Biochemist: The starting design is a 94-residue minibinder against small, acid-soluble spore protein N from Bacillaceae.

Target sequence: MPYNKNKQQAFQAAQQAYVQLEEAFQQLDEESPDYGHQSKEAHEELNEAEQIIQKAYIVASEHQKRQLDSYSQELAQRKSDLI

Starting design: SFKERQRKEAVGVYRRRLKGMNMSETEKEKIVRQGEGADYDLILVILYYFARYNGPEQREKAKELFEYLIPLVEDEDDREFKKENFKEVFGESV

How does it sit on the target?

Structural biologist: Every structure and outcome here comes from a computed prediction, with nothing measured in a lab. The binder's third helix lays Leu42, Val45, Ile46 and Tyr49 across a helical target surface that includes Gln15, Gln16, Tyr18 and Val19. Nearby, binder Asp39 hydrogen-bonds to target Gln67 and Tyr71. The fifth helix meets the target's N-terminal region, where binder Asp77 pairs with target Lys7. This design is the reference until a candidate improves on it.

Biochemist: What about binder Glu27 to Arg, in the second helix? The glutamate sits near the like charge of target Glu23.

Structural biologist: Predicted affinity falls, and the candidate cannot be placed reliably. Reversing the charge ought to relieve repulsion, so the contacts don't explain this.

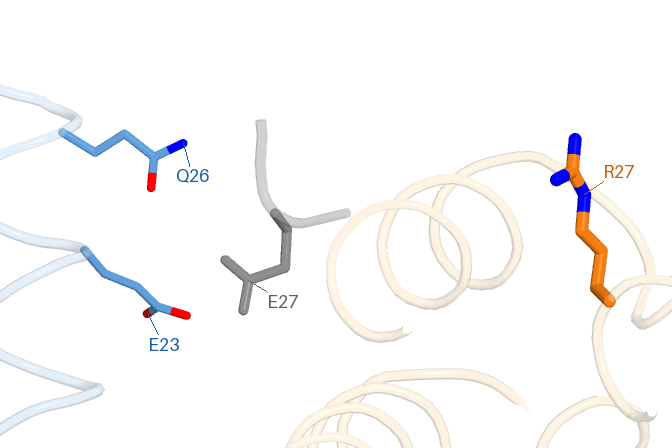
Binder Glu27 to Arg, overlaid on the reference pose near target Glu23 and Gln26, with the old side chain gray, the new one orange and target residues blue. The close-ups each come from a single predicted structure, whose polar contacts are dashed; the text goes by what most predictions agree on, which may be fewer bonds.

Biochemist: Binder Asp41, in the third helix, rests against target Phe11. What does Asp41 to Leu do?

Structural biologist: It scores below the reference, with no dependable binding arrangement. Leucine seems a natural partner for an aromatic ring, but the nearby target glutamines may prefer something smaller or polar.

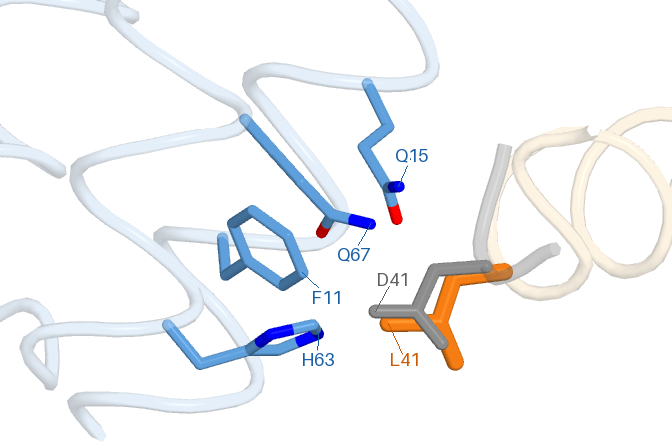
Binder Asp41 to Leu, with target Phe11, Gln15, His63 and Gln67.

Biochemist: Its neighbor Leu42 touches target Gln15, Tyr18, Val19 and Tyr71. How does Leu42 to Trp fare?

Structural biologist: That candidate is expected to be a much weaker binder, and its position becomes uncertain. The indole is probably too bulky for the space leucine fills.

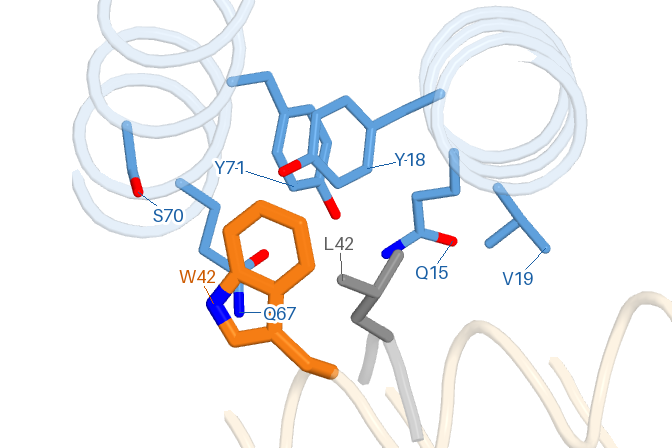
Binder Leu42 to Trp, among target Gln15, Tyr18, Val19 and Tyr71.

Biochemist: Take Asp77 to Lys with Lys82 to Arg, both in the binder's fifth helix. The aspartate contacts target Tyr3 and Lys7, and the lysine hydrogen-bonds to target Gln15.

Structural biologist: The pair is computed to be strongly unfavorable, and no clear pose emerges. Turning the salt bridge with target Lys7 into a repulsion is a plausible cause, though neither mutation is isolated.

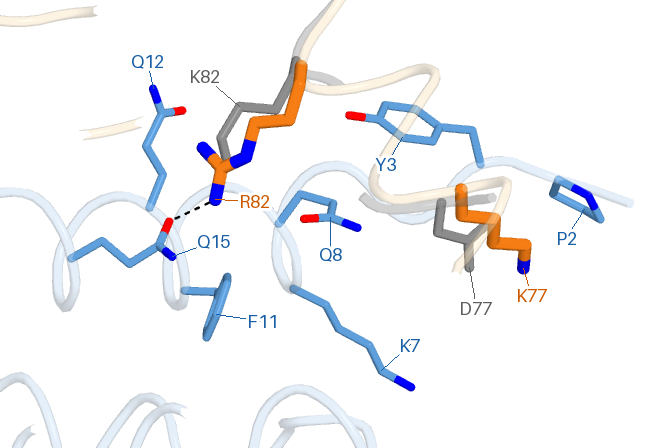
Binder Asp77 to Lys and Lys82 to Arg, with target Tyr3, Lys7, Gln12 and Gln15.

Biochemist: And binder Leu42 to Tyr with Asp78 to Asn? The leucine lies against the target's Tyr18 patch, while the aspartate hydrogen-bonds to target Gln8 and Gln64.

Structural biologist: Predicted affinity falls, leaving the placement in doubt. Tyrosine may crowd the site as I suspect tryptophan does, but the lost charge could also matter.

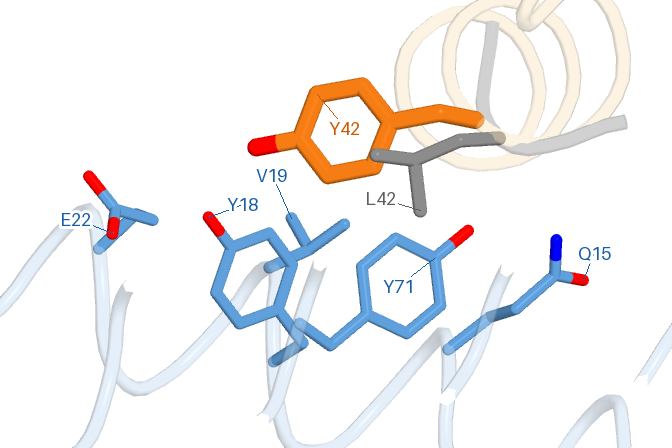
Binder Leu42 to Tyr, with target Tyr18, Val19, Glu22 and Tyr71.

Biochemist: Back at the binder aspartate beside target Phe11, what happens with Asp41 to Ser?

Structural biologist: Predicted affinity rises sharply, and this becomes the reference. The serine hydrogen-bonds to target Gln15. Binder Glu74, Asp75 and Asp77 gain packing against target His63, Gln64 and Lys7, respectively, although binder Asp78 loses its hydrogen bonds. A small, neutral hydroxyl probably costs less to bury than a carboxylate and lets the surfaces settle together.

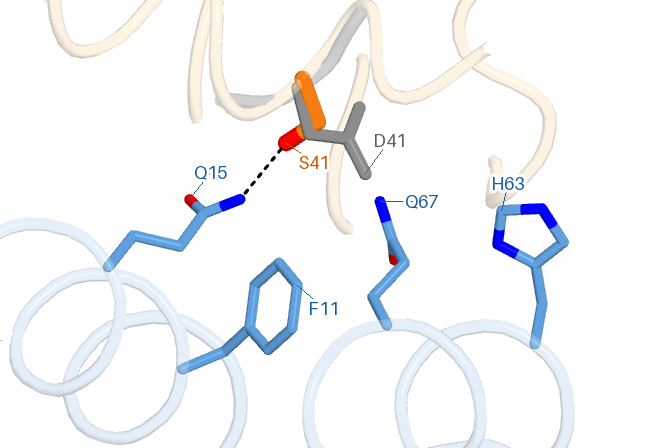
Binder Asp41 to Ser, with target Phe11, Gln15, His63 and Gln67.

Biochemist: Binder Ile46 leans on target Val19 from the third helix. What about Ile46 to Tyr?

Structural biologist: It scores level with the reference, so isoleucine stays. Tyrosine keeps that contact. Gains elsewhere, including a salt bridge from binder Asp75 to target Lys7, may be offset by losses such as packing along the third helix.

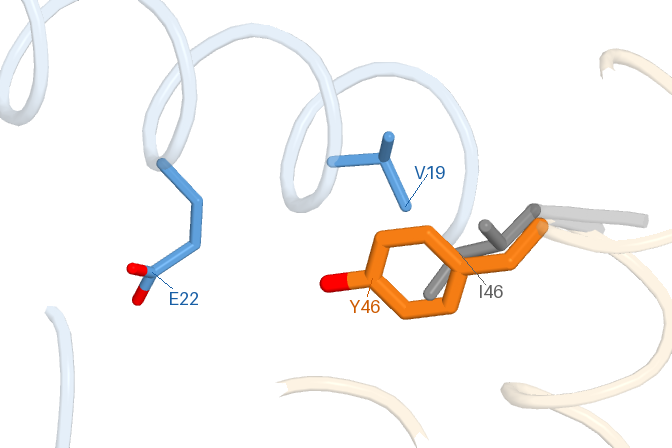
Binder Ile46 to Tyr, beside target Val19 and Glu22.

Biochemist: Binder Lys82 now hydrogen-bonds to target Gln12 and Gln15. How does Lys82 to Met compare?

Structural biologist: It scores far below the reference, without a trustworthy pose. Methionine offers similar length but no amino group to donate hydrogen bonds, which suggests that the glutamines need lysine's polar tip.

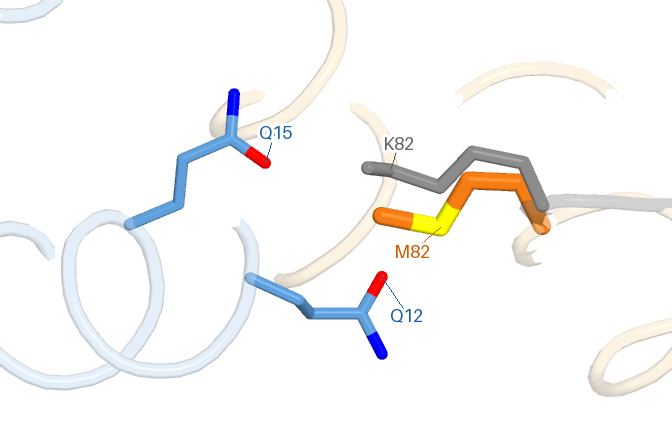
Binder Lys82 to Met, overlaid on the reference pose beside target Gln12 and Gln15.

Biochemist: Next door, binder Phe81 nestles against target Tyr3, Gln8, Gln9 and Gln12. What does Phe81 to Tyr do?

Structural biologist: Predicted affinity is about unchanged, and phenylalanine is retained. Tyrosine touches the same residues, so the ring likely does the work, with little added by the hydroxyl.

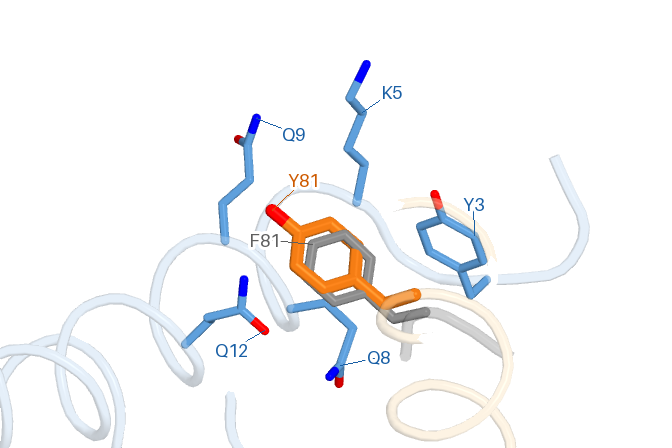
Binder Phe81 to Tyr, among target Tyr3, Gln8, Gln9 and Gln12.

Biochemist: In this reference, binder Asp78 lies against target Phe11. And Asp78 to Trp?

Structural biologist: That is computed to be very unfavorable. Tryptophan spreads over target Gln8, Phe11 and Gln12, but binder Asp77 loses its salt bridge to target Lys7. The bulk seems to buy local packing at the expense of a more useful neighboring interaction.

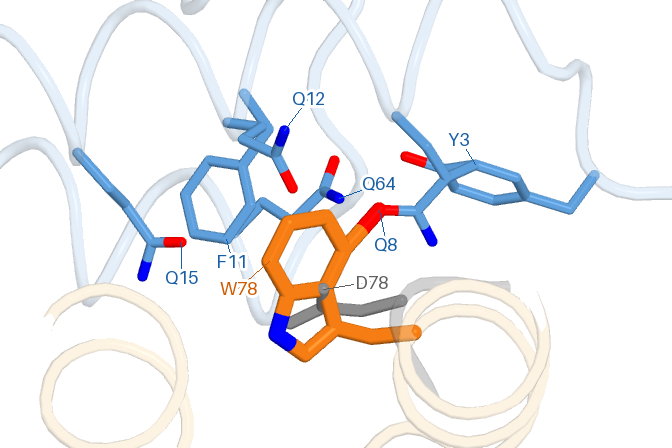
Binder Asp78 to Trp, with target Gln8, Phe11 and Gln12.

Biochemist: Suppose Asp78 to Glu comes with Asp39 to Asn, at the binder loop residue that hydrogen-bonds to target Gln67 and Tyr71.

Structural biologist: Predicted affinity falls steeply. The glutamate still touches target Phe11, and the asparagine keeps the hydrogen bond to target Tyr71 but not to Gln67. Binder Asp77 again loses its salt bridge. Either mutation could be disturbing a precise polar fit.

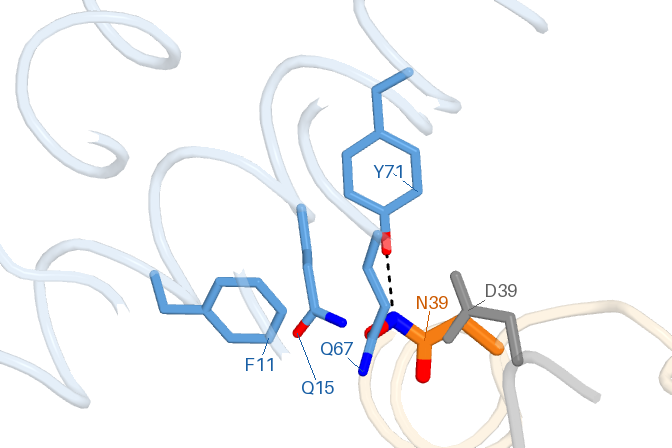
Binder Asp39 to Asn, near target Gln67 and Tyr71.

Biochemist: Binder Gly37, in the second helix, has no consistent target contact. What about Gly37 to Lys?

Structural biologist: This candidate is expected to be a stronger binder and becomes the reference, keeping Ser41. The lysine forms a salt bridge with target Glu74. Binder Asp75 also pairs with target Lys7, and binder Asp78 hydrogen-bonds to target Gln8. Those contacts appeared in the level-scoring candidates too, so the lysine's own bridge is the likelier cause.

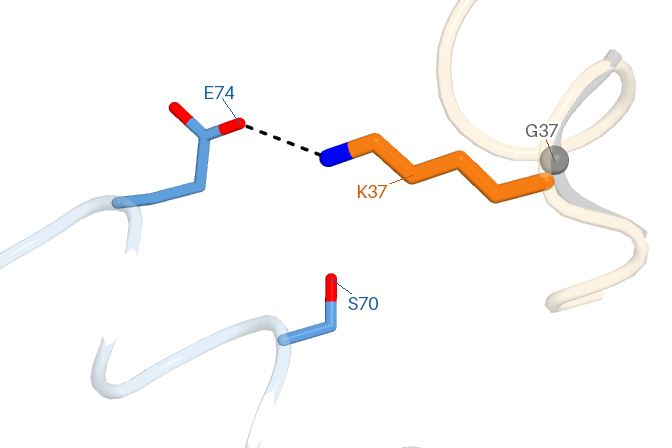
Binder Gly37 to Lys, with target Ser70 and Glu74.

Biochemist: What if binder Ser41, hydrogen-bonded to target Gln15, reverts through Ser41 to Asp?

Structural biologist: It scores far below the reference. Aspartate hydrogen-bonds to target Gln15 and Gln67, yet binder Lys37 and Asp75 lose their salt bridges. Accommodating a carboxylate here apparently strains the wider interface.

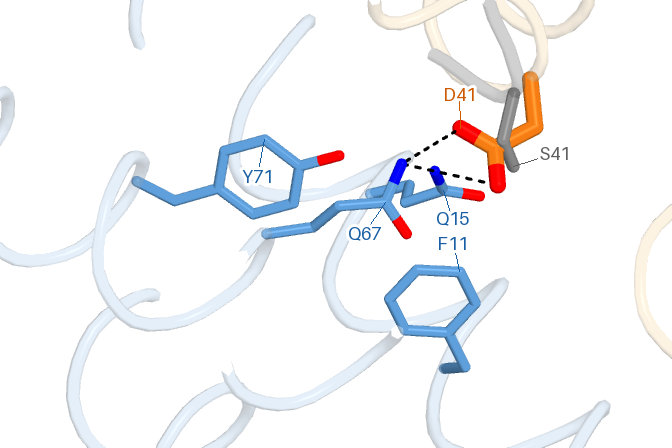
Binder Ser41 to Asp, with target Phe11, Gln15, Gln67 and Tyr71.

Biochemist: How about binder Leu42 to Ile, against target Gln15, Tyr18, Val19 and Tyr71?

Structural biologist: It is computed to be neutral, and leucine stays. Isoleucine reaches the same residues, consistent with a site suited to a medium-sized aliphatic side chain.

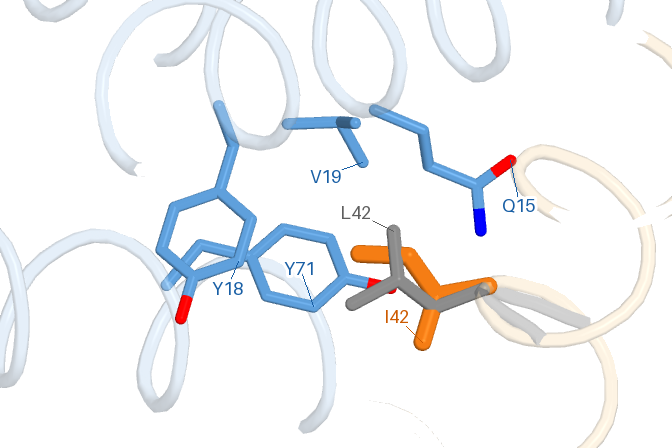
Binder Leu42 to Ile, among target Gln15, Tyr18, Val19 and Tyr71.

Biochemist: Binder Arg33, in the second helix, lacks a regular partner on the target. What comes of Arg33 to Lys?

Structural biologist: Predicted affinity holds steady, so the mutation is not kept. The lysine forms a salt bridge with target Glu74, which may be redundant because binder Lys37 already serves that charge.

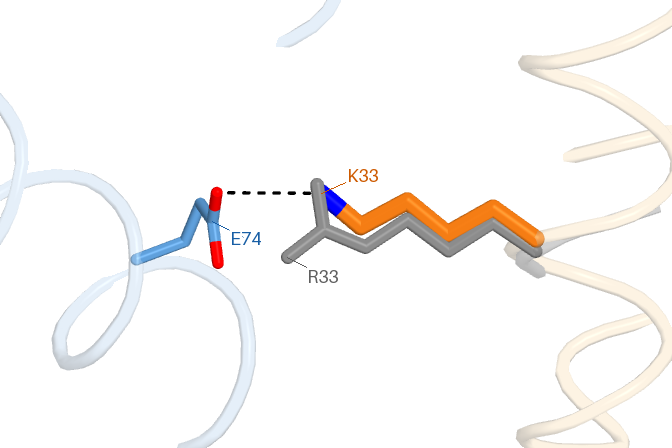
Binder Arg33 to Lys, near target Glu74.

Biochemist: Binder Asp77 now touches target Tyr3 and Gln8 besides pairing with Lys7. What does Asp77 to Trp do?

Structural biologist: The candidate is expected to be a far weaker binder. Tryptophan lands on another part of the target, touching its Gly36 and hydrogen-bonding to its Ser39, while binder Asp75 loses its salt bridge. Removing the charge and adding bulk probably undoes the original docking.

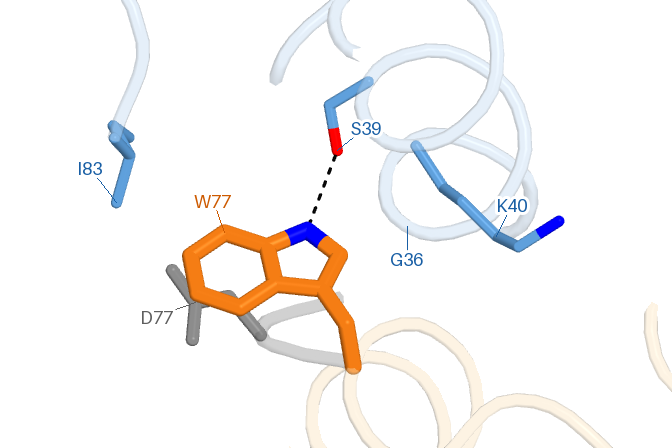
Binder Asp77 to Trp, with the reference binder overlaid on the candidate's pose near target Gly36, Ser39 and Lys40.

Biochemist: Consider binder Ser41 to Gln with Lys82 to Arg. Both old residues hydrogen-bond to target Gln15, and the lysine also to target Gln12.

Structural biologist: Together they are computed to be highly unfavorable. Arginine preserves the lysine's hydrogen bonds, but glutamine only grazes target Phe11, Gln15 and Gln67. The binder shifts, its Lys37 losing the salt bridge and its Asp39 the bond to target Tyr71. Glutamine may be too long, although arginine cannot be cleared of blame.

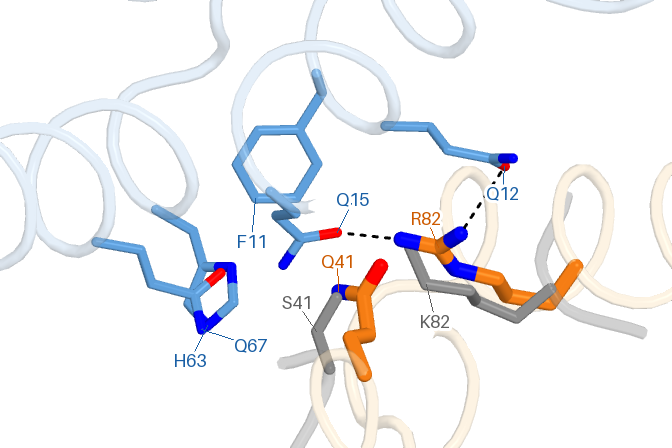
Binder Ser41 to Gln and Lys82 to Arg, with target Phe11, Gln12, Gln15 and Gln67.

Biochemist: And binder Ser41 to Asp with Asp77 to Asn, changing partners of target Gln15 and Lys7?

Structural biologist: Predicted affinity falls a long way, and the complex has no well-defined arrangement. Asparagine cannot form a salt bridge, but Ser41 to Asp is very unfavorable alone, so the asparagine's share is unknown.

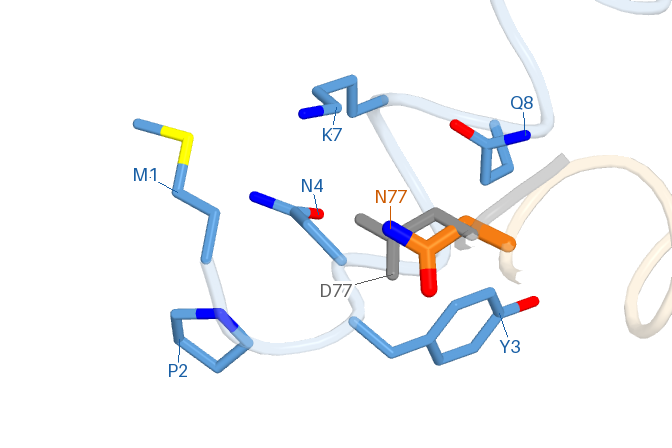
Binder Asp77 to Asn, near target Tyr3, Lys7 and Gln8.

Biochemist: What about binder Thr26 to Glu with Tyr49 to Asn? The threonine brushes target Gln26 from the second helix, and the tyrosine lies against target Gln16 and hydrogen-bonds to it.

Structural biologist: This candidate scores above the reference and replaces it. Glutamate still only skims target Gln26, while asparagine keeps the hydrogen bond without the packing. Target Gln12 gains packing from binder Val45 and loses it from binder Lys82. A compact amide may suit this glutamine-rich surface, but the contacts don't settle the reason, and neither mutation can be credited alone.

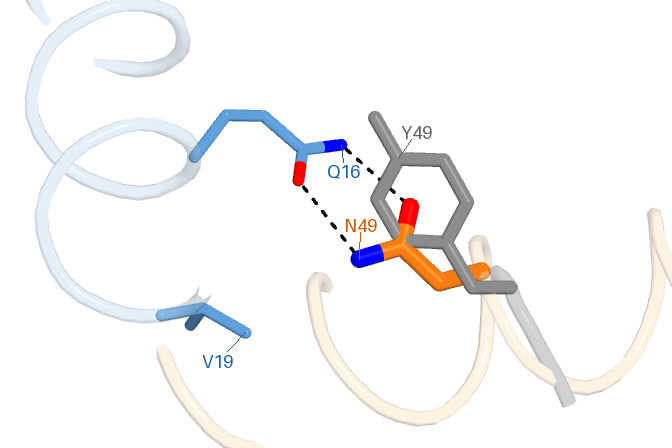
Binder Tyr49 to Asn, beside target Gln16 and Val19.

Biochemist: Which design ranks highest overall?

Structural biologist: That one, which carries Asp41 to Ser, Gly37 to Lys, Thr26 to Glu and Tyr49 to Asn. It is expected to be a much stronger binder than the start, and its interface is predicted with confidence.

Final sequence: SFKERQRKEAVGVYRRRLKGMNMSEEEKEKIVRQGEKADYSLILVILYNFARYNGPEQREKAKELFEYLIPLVEDEDDREFKKENFKEVFGESV

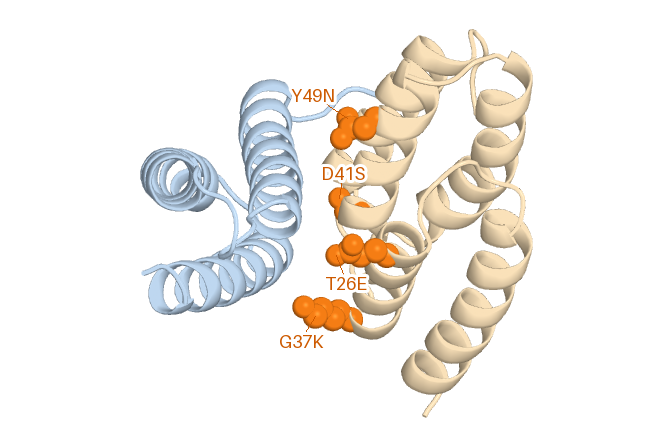
The whole final complex, with the target pale blue, the binder pale orange and side chains that differ from the start as orange spheres.

Biochemist: So what does this target want from a binder?

Structural biologist: The predictions favor modest hydrophobic packing surrounded by well-placed polar groups. On the binder, that means leucine or isoleucine at 42, phenylalanine or tyrosine at 81, and a small, neutral serine at 41, while 46 tolerates isoleucine or tyrosine. They favor hydrogen-bonding partners for the target's glutamines, including binder Asp39, Lys82 and Asn49, the last assessed only alongside Glu26. They also favor complementary charges, with binder Lys37 facing target Glu74, and binder Asp75 and Asp77 facing target Lys7.

They disfavor aspartate or leucine at binder position 41, tryptophan at 42, 77 or 78, methionine at 82 and arginine at 27. Extra local contacts are not expected to help when they come at the cost of those salt bridges.